Mutating a minibinder against an allene oxide cyclase barrel-like protein

The target is an allene oxide cyclase barrel-like domain-containing protein from Nocardioides.

Target sequence, possibly a single domain: MFSTLARTLLVTGTVAAATLVAGSASASVTNTRSEVHFAPADAVVATCADGSEIGLGFDIVRNIHDTYDDDGTLLQESRNVNFTGIFENLSTGEQYVFQGTRIVTFDFVAGTLFGRGNYRTVTLPHAGVVLHAAGMQVIDLETGLLMESAGAAIDEWVAGPGAVCSLFGLEGP

Starting binder: MLDIEQFEKLLKIAKNYKNPKDKATNYRNVAFIYFEKHDPDLDELPDFLKEQAKKSDDPVFKSVSKQIVESAKAIVILAQA

Structure prediction before any mutation:
Amino acid sequence: MFSTLARTLLVTGTVAAATLVAGSASASVTNTRSEVHFAPADAVVATCADGSEIGLGFDIVRNIHDTYDDDGTLLQESRNVNFTGIFENLSTGEQYVFQGTRIVTFDFVAGTLFGRGNYRTVTLPHAGVVLHAAGMQVIDLETGLLMESAGAAIDEWVAGPGAVCSLFGLEGP
Amino acid sequence: MLDIEQFEKLLKIAKNYKNPKDKATNYRNVAFIYFEKHDPDLDELPDFLKEQAKKSDDPVFKSVSKQIVESAKAIVILAQA
């Protein structure tokens, strides 16, 4: 969710450095690792014609690299994200598991969000690729509007809940 | 207090994108970024989008709005991935 930008880029406070010398204060960099789990039951993304609910869960690992200016202002945050996603039919327990990666860069000087990755590729043995979301986007952080986009995708947002239901042989609502 | 006029202006811009994935991305981003600025707990977003979807003739916006109304938590999770 792009609104998480404001929530996740929380002010971390100014770092007061003991001085050493050097001719000028230099920008600082921090690196952190984040691991998050979401169960499919936590997030229903489709209700199919037979009443079955399909949930979407994730196991996510982020490696986060933050760059600050001399005054402690966050200039840029880069994230290398690796995840396993799980669609689950909550009525039967049947699951479809997929993998994804994302490189994300928040540039607070330019006011842009760059994203690139293979976010979802779901392939059925007899149908081929049924969901695919991959490519690159540059987004204006103030408005949320795309500035650049590349790649082609058919994902659940465009295809709607019927595409998600079809993973389980079900008709959409 | 929500600036409805600005929100509707951004939705009009989003509607002009050709690629349906890009349209869906724009609609989703505009909705969440706008509401985060004006309703940071997102408590009013689902009802607001229901009303906006009734006025829209764009099936992509209707689909995005329905998914947000039904699955706001899933959207937050997707954004983190």

The structures and binding effects described here, however plausible, are predictions rather than measurements.

The first mutant, K37Y, changes a binder loop lysine that has no lasting contact with the target. If you make it, predicted binding goes down sharply. No reliable bound pose emerges, so the contacts cannot tell us why, and the starting binder remains the parent sequence.

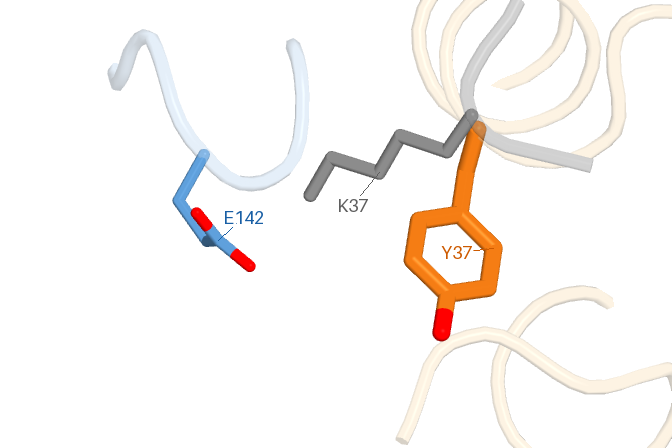
K37Y overlaid on the parent's pose, with the old side chain gray, the new one orange and target Glu142 blue. The close-ups each come from a single predicted structure, whose polar contacts are dashed; the text goes by what most predictions agree on, which may be fewer bonds.

Next, K37L is paired with E70D in helix 4; neither original residue holds on to the target. The predicted effect on engagement is a large reduction, again without a trustworthy pose. Lys37 may matter indirectly, but E70D could share the blame.

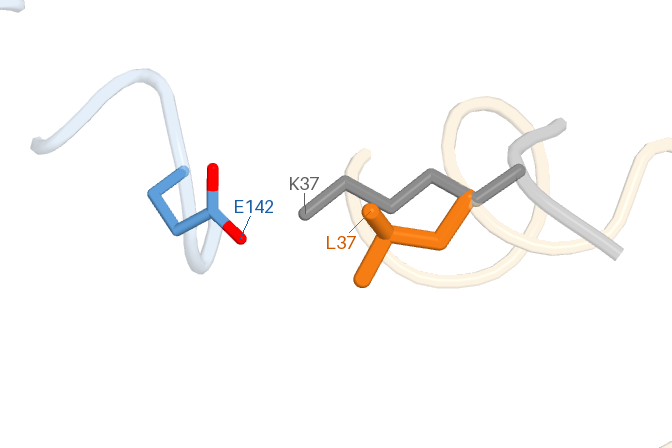
K37L overlaid on the parent's pose, near target Glu142.

D22P replaces a helix 2 aspartate that rests against target Leu146 and hydrogen-bonds to target Ser149. If it were made, binding would be expected to suffer badly. The binder cannot be placed with confidence. Proline cannot supply that side-chain bond and may also disturb the helix.

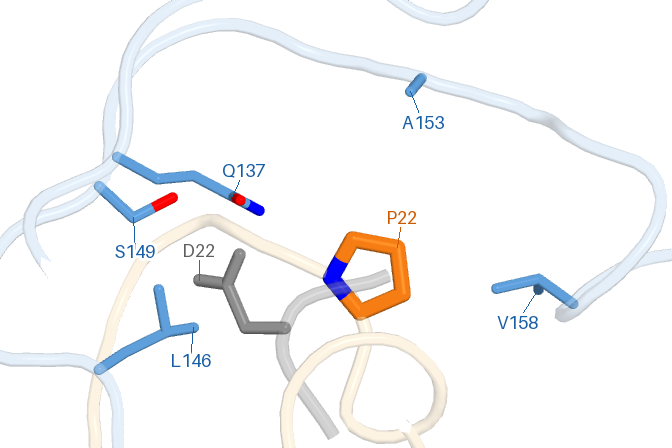
D22P overlaid on the parent's pose, near target Leu146 and Ser149.

L2M and V76I alter the binder's N-terminal loop and helix 5, at positions without consistent target contacts. Make both, and predicted binding goes up. Met2 grazes target Glu142 and Thr143, Ile76 brushes target Leu5, and the backbone of binder Ala81 gains a hydrogen bond to target Arg102. Better seating of the C-terminus may be responsible, though neither mutation can be credited alone. Both enter the parent sequence.

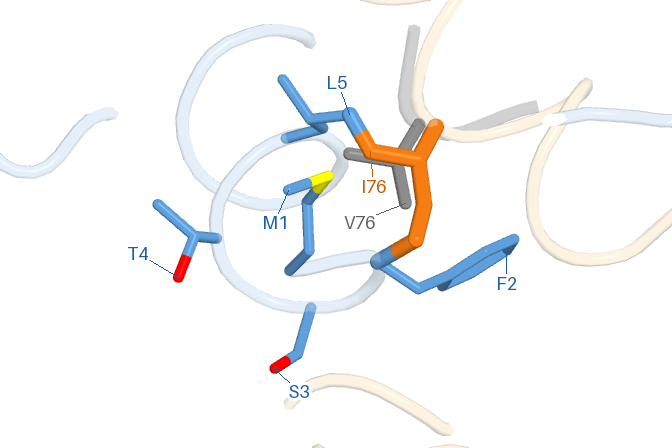
V76I beside target residues Met1 to Leu5.

A72L enlarges a helix 5 alanine with no regular target partner. Modelled engagement improves, and the mutation is kept. Leu72 finds no partner either, but binder Ala79 now meets target Thr8, so the leucine may act indirectly by adjusting how the helix sits.

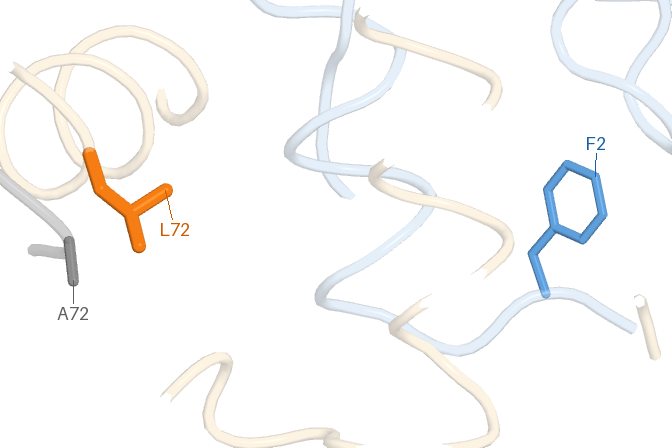
A72L with target Phe2.

L78N puts an amide in place of a helix 5 leucine lying against target Leu56, Phe58 and Arg120. With this change, binding would be expected to improve. Asn78 stays against Leu56 and Phe58 while the binder shifts: its Lys73 and Ile77 reach target Asp42, its Ala74 reaches target Trp157, and its Asn26 loses packing with target Leu146. A polar side chain plausibly suits a site that mixes hydrophobic and charged groups. Asn78 is carried forward.

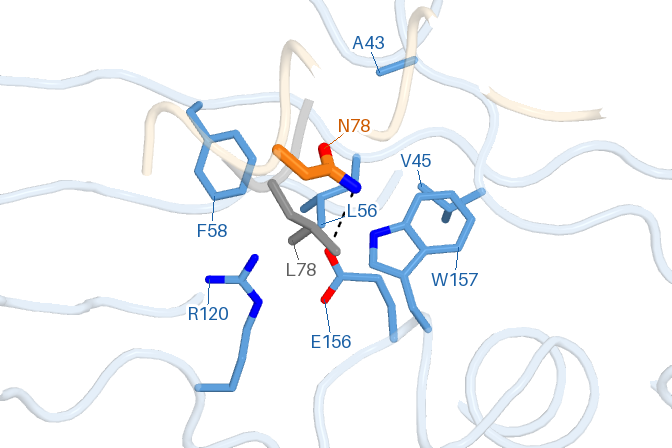
L78N among target Leu56, Phe58, Arg120, Glu156 and Trp157.

K21I and N26S come together in helix 2. Lys21 hydrogen-bonds to target Ser149 and touches target Ala153; Asn26 touches target Leu145 and bonds to the target's Leu146 backbone. If you make both, predicted binding rises. Ile21 lies against target Val158, while Ser26 preserves the asparagine's contacts. Target Leu146 exchanges packing with binder Thr25 for binder Tyr17, and binder Asn78 gains contact with target Glu156 and a backbone hydrogen bond to target Arg120. The hydrophobic pairing with Val158 may help, though this mutant cannot separate the mutations. Both join the parent sequence.

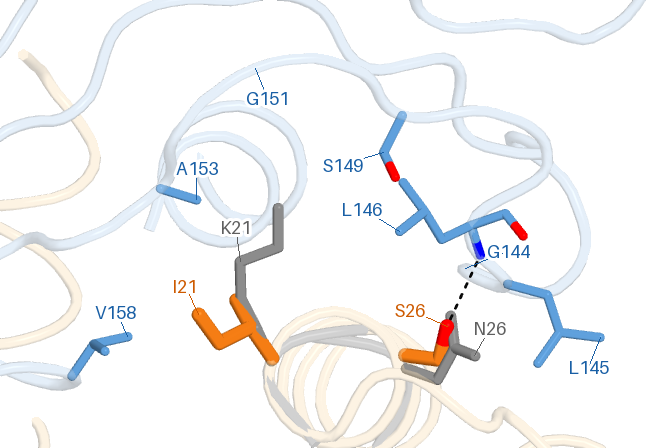
K21I and N26S with target Leu145, Leu146, Ser149 and Val158.

N29V replaces a helix 2 asparagine that sits on target Gly144 and hydrogen-bonds to its backbone. Computed engagement is greatly reduced. Val29 touches target Ile139 and Gly144, but the pose moves, and binder Ser71 and Ala74 leave target Trp157. The lost hydrogen bond probably helped keep the binder in register.

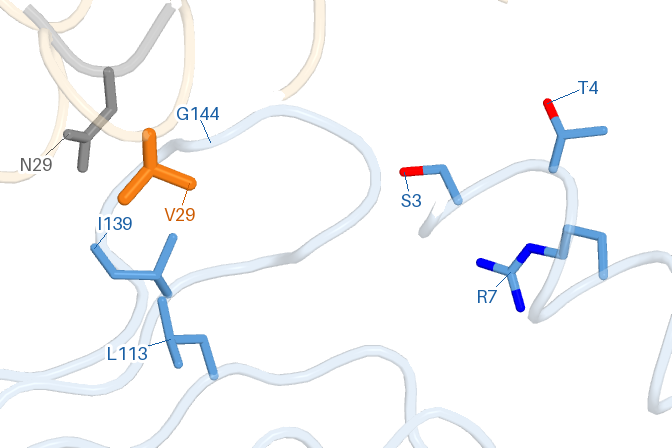
N29V near target Ile139 and Gly144.

I75L and I77A change helix 5, where Ile75 touches target Trp157 and Ile77 spans target Phe38, Asp42 and Ala43. Were both made, predicted binding would be severely compromised. Leu75 still meets Trp157, but Ala77 reaches only Phe38, and in the shifted pose binder Asn78 leaves target Leu56. Lost bulk at position 77 is the likelier cause, although it is not tested alone.

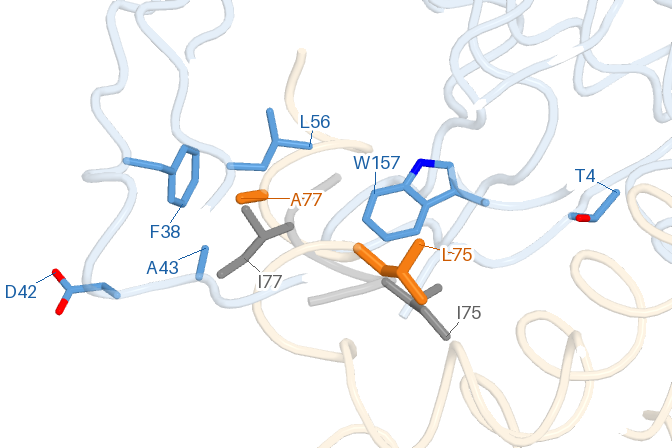
I75L and I77A with target Phe38, Asp42, Ala43 and Trp157.

I21K restores the original lysine where the binder's isoleucine touches target Val158. Make this reversion and predicted binding goes down. Lys21 bonds to the backbone of target Gly151 and touches target Ala153, while binder Asn78 loses its hydrogen bonds to target Leu56 and Arg120. Since Ser26 is retained, this isolates a benefit from Ile21, probably its hydrophobic fit against Val158.

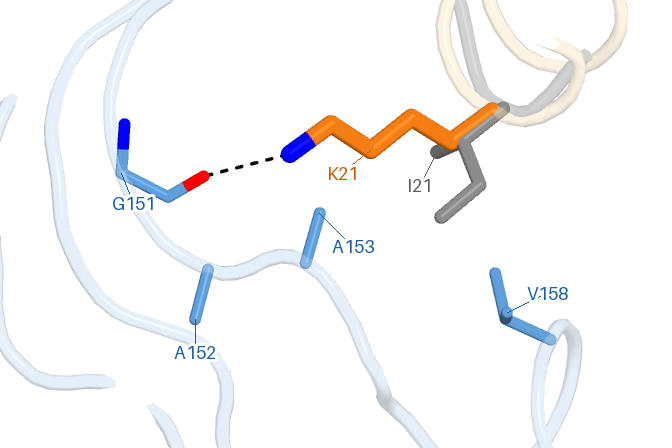
I21K near target Gly151, Ala153 and Val158.

F32A removes a helix 2 ring that has no persistent target contact in the parent sequence. Modelled engagement falls steeply. Ala32 has no partner either, yet the binder moves and its Asn78 loses its hold on target Leu56 and Arg120. Direct contacts do not explain this; the ring may support the binder's own fold.

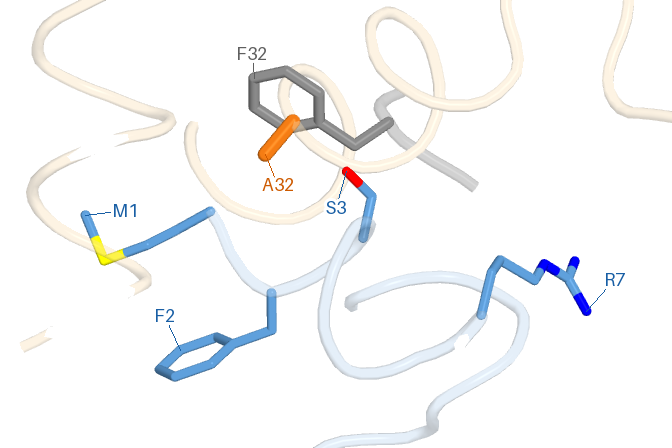
F32A with target Met1, Phe2, Ser3 and Arg7.

Q67E puts a charge in helix 4, where glutamine leans on target Trp157 and hydrogen-bonds to its backbone. If it were made, binding would be expected to weaken greatly. Glu67 keeps the packing but loses the bond, and the pose changes. Glutamine probably donates to the backbone carbonyl, which a charged glutamate cannot do.

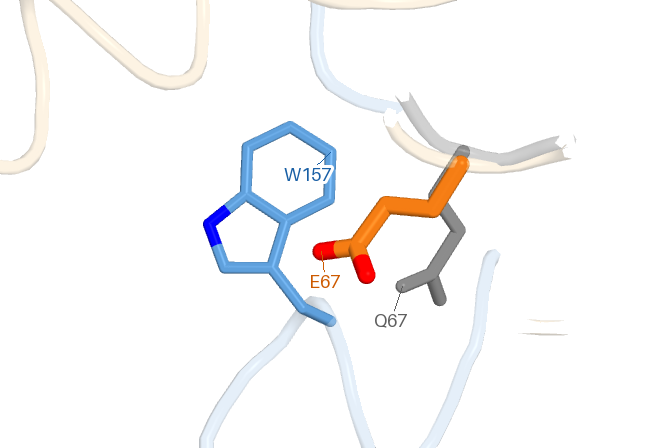
Q67E beside target Trp157.

A79I enlarges a helix 5 alanine resting on target Leu5. If you make it, predicted binding drops a long way. Ile79 only skims target Arg102, and the displaced binder loses contact between its Asn78 and target Leu56. The branched side chain seems too bulky for the parent's arrangement.

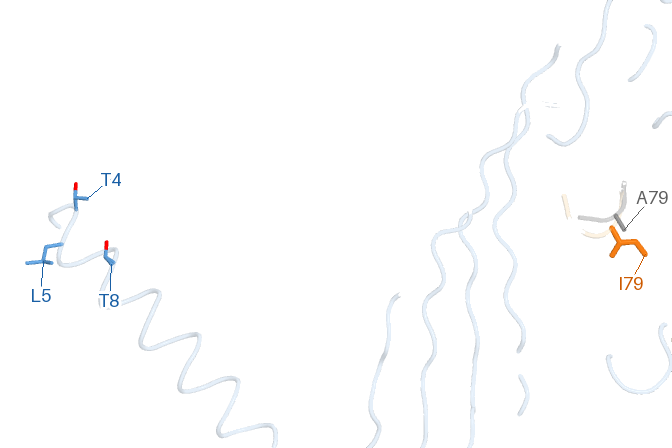
A79I near target Thr4, Leu5 and Thr8.

E36R and A74K replace Glu36 in helix 2, which just grazes target Arg7, and Ala74 in helix 5, which nestles against target Ala43 and Trp157. Predicted engagement is much reduced, with no dependable pose. Crowding by Lys74 or repulsion between Arg36 and target Arg7 could contribute, but neither is established.

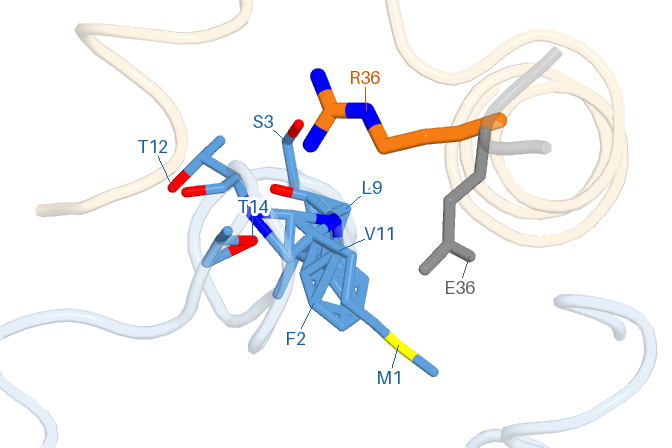
E36R with target Met1, Phe2, Ser3 and Leu9.

I33Q swaps out a helix 2 isoleucine touching target Leu10, Glu142 and Thr143. With glutamine there, modelled binding would be far weaker. Gln33 keeps the Thr143 contact and hydrogen-bonds to target Ser3 and the target's Leu141 backbone, but the binder shifts, separating its Asn78 from target Glu156 and its Ala81 from target Ile60. The new bonds apparently do not repay the lost packing.

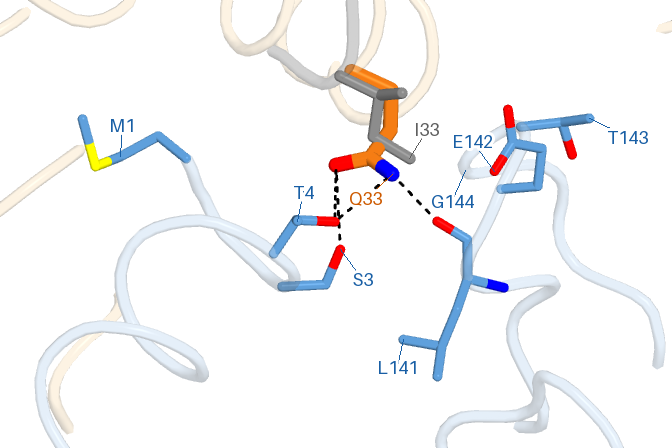
I33Q among target Ser3, Leu141, Glu142 and Thr143.

L10A and I33F change that same isoleucine along with the binder's Leu10, in helix 1, which touches target Thr143 and Leu145. Make both, and predicted binding stays about level, so the parent sequence stands. Ala10 retains only Leu145, while Phe33 spreads over target Ser3, Leu141, Thr143 and Gly144. Both mutations may be neutral, or their effects may cancel.

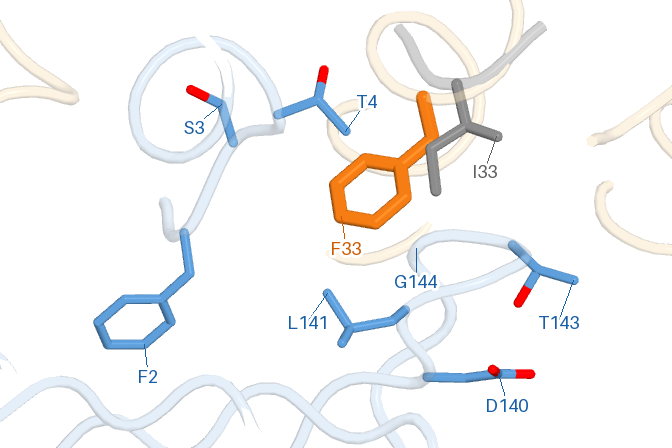
I33F near target Ser3, Leu141, Thr143 and Gly144.

I33F now comes with D22F, which replaces the aspartate contacting target Leu146 and Ser149. The computed effect on engagement is a large loss. Phe22 lies along target Leu146 to Ser149 without the hydrogen bond, and Phe33 covers target Ser3 and Leu141 to Gly144. The pose slips, taking binder Ile21 off target Val158. Given the D22P result, losing the aspartate is the stronger suspect.

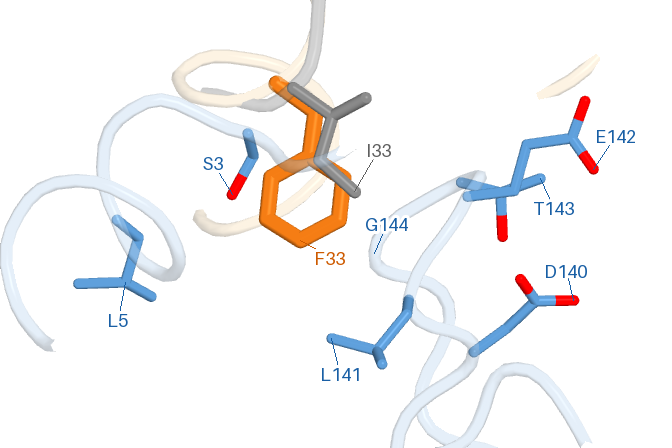
I33F with target Ser3, Leu5 and Asp140 to Gly144.

A81R changes the binder's C-terminal alanine, which tucks against target Phe58, Ile60 and Phe83 while its backbone hydrogen-bonds to target Arg102 and Arg120. If it were made, predicted binding would be badly compromised. Arg81 finds no stable contact, and the binder repositions. A long cationic side chain probably fits poorly in a hydrophobic pocket bordered by arginines.

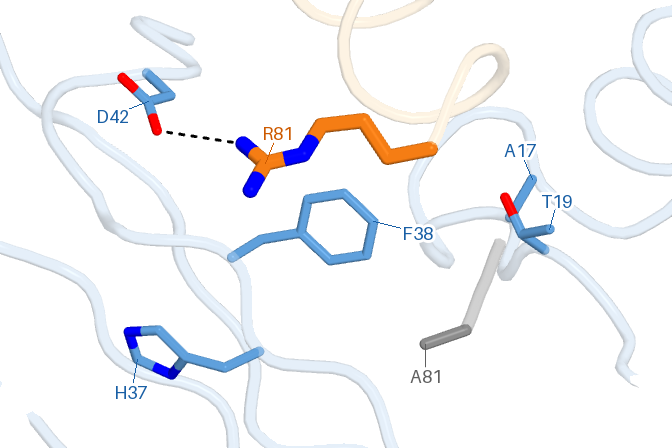
A81R near target His37, Phe38 and Asp42, with the parent overlaid on the mutant's pose.

The best design therefore carries L2M, K21I, N26S, A72L, V76I and L78N. Its interface is confidently modelled, and its predicted binding is far better than that of the starting binder.

Final sequence: MMDIEQFEKLLKIAKNYKNPIDKATSYRNVAFIYFEKHDPDLDELPDFLKEQAKKSDDPVFKSVSKQIVESLKAIIINAQA

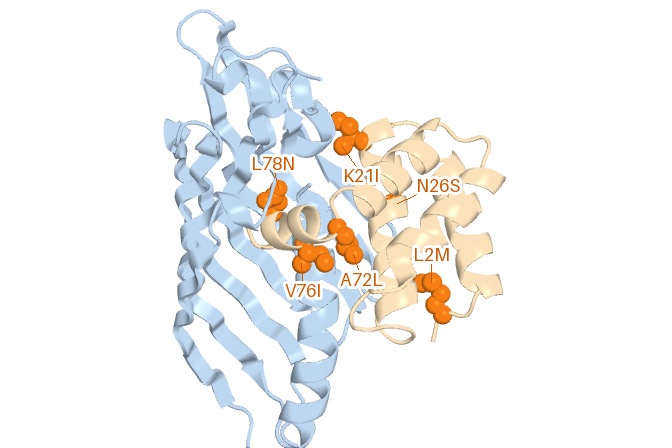
The final complex, with the target pale blue, the binder pale orange and side chains that differ from the start as orange spheres.

The predictions favor a binder that combines packing and hydrogen bonds along target Thr143 to Ser149. Hydrophobic binder residues Leu10, Ile13, Val30 and Ile33 cover target Thr143 and Leu145. Binder Tyr17, Ser26 and Asn29 bond to the target backbone, and Asp22 bonds to target Ser149. Around target Trp157 and Val158, the preference is for a hydrophobic Ile21 and a hydrogen-bond donor, Gln67, with binder Ala74 and Ile75 against the tryptophan.

At the binder's C-terminal end, the models favor a bulky Ile77 against target Phe38, a polar Asn78 between target Leu56, Arg120 and Trp157, and small side chains at positions 79 and 81. They disfavor removing the hydrogen-bonding groups at binder positions 22, 29 and 67, putting glutamine at 33, or placing a positive side chain at 21 or 81. They also favor keeping binder Phe32 and Lys37, even though neither makes a lasting contact with the target in the final design.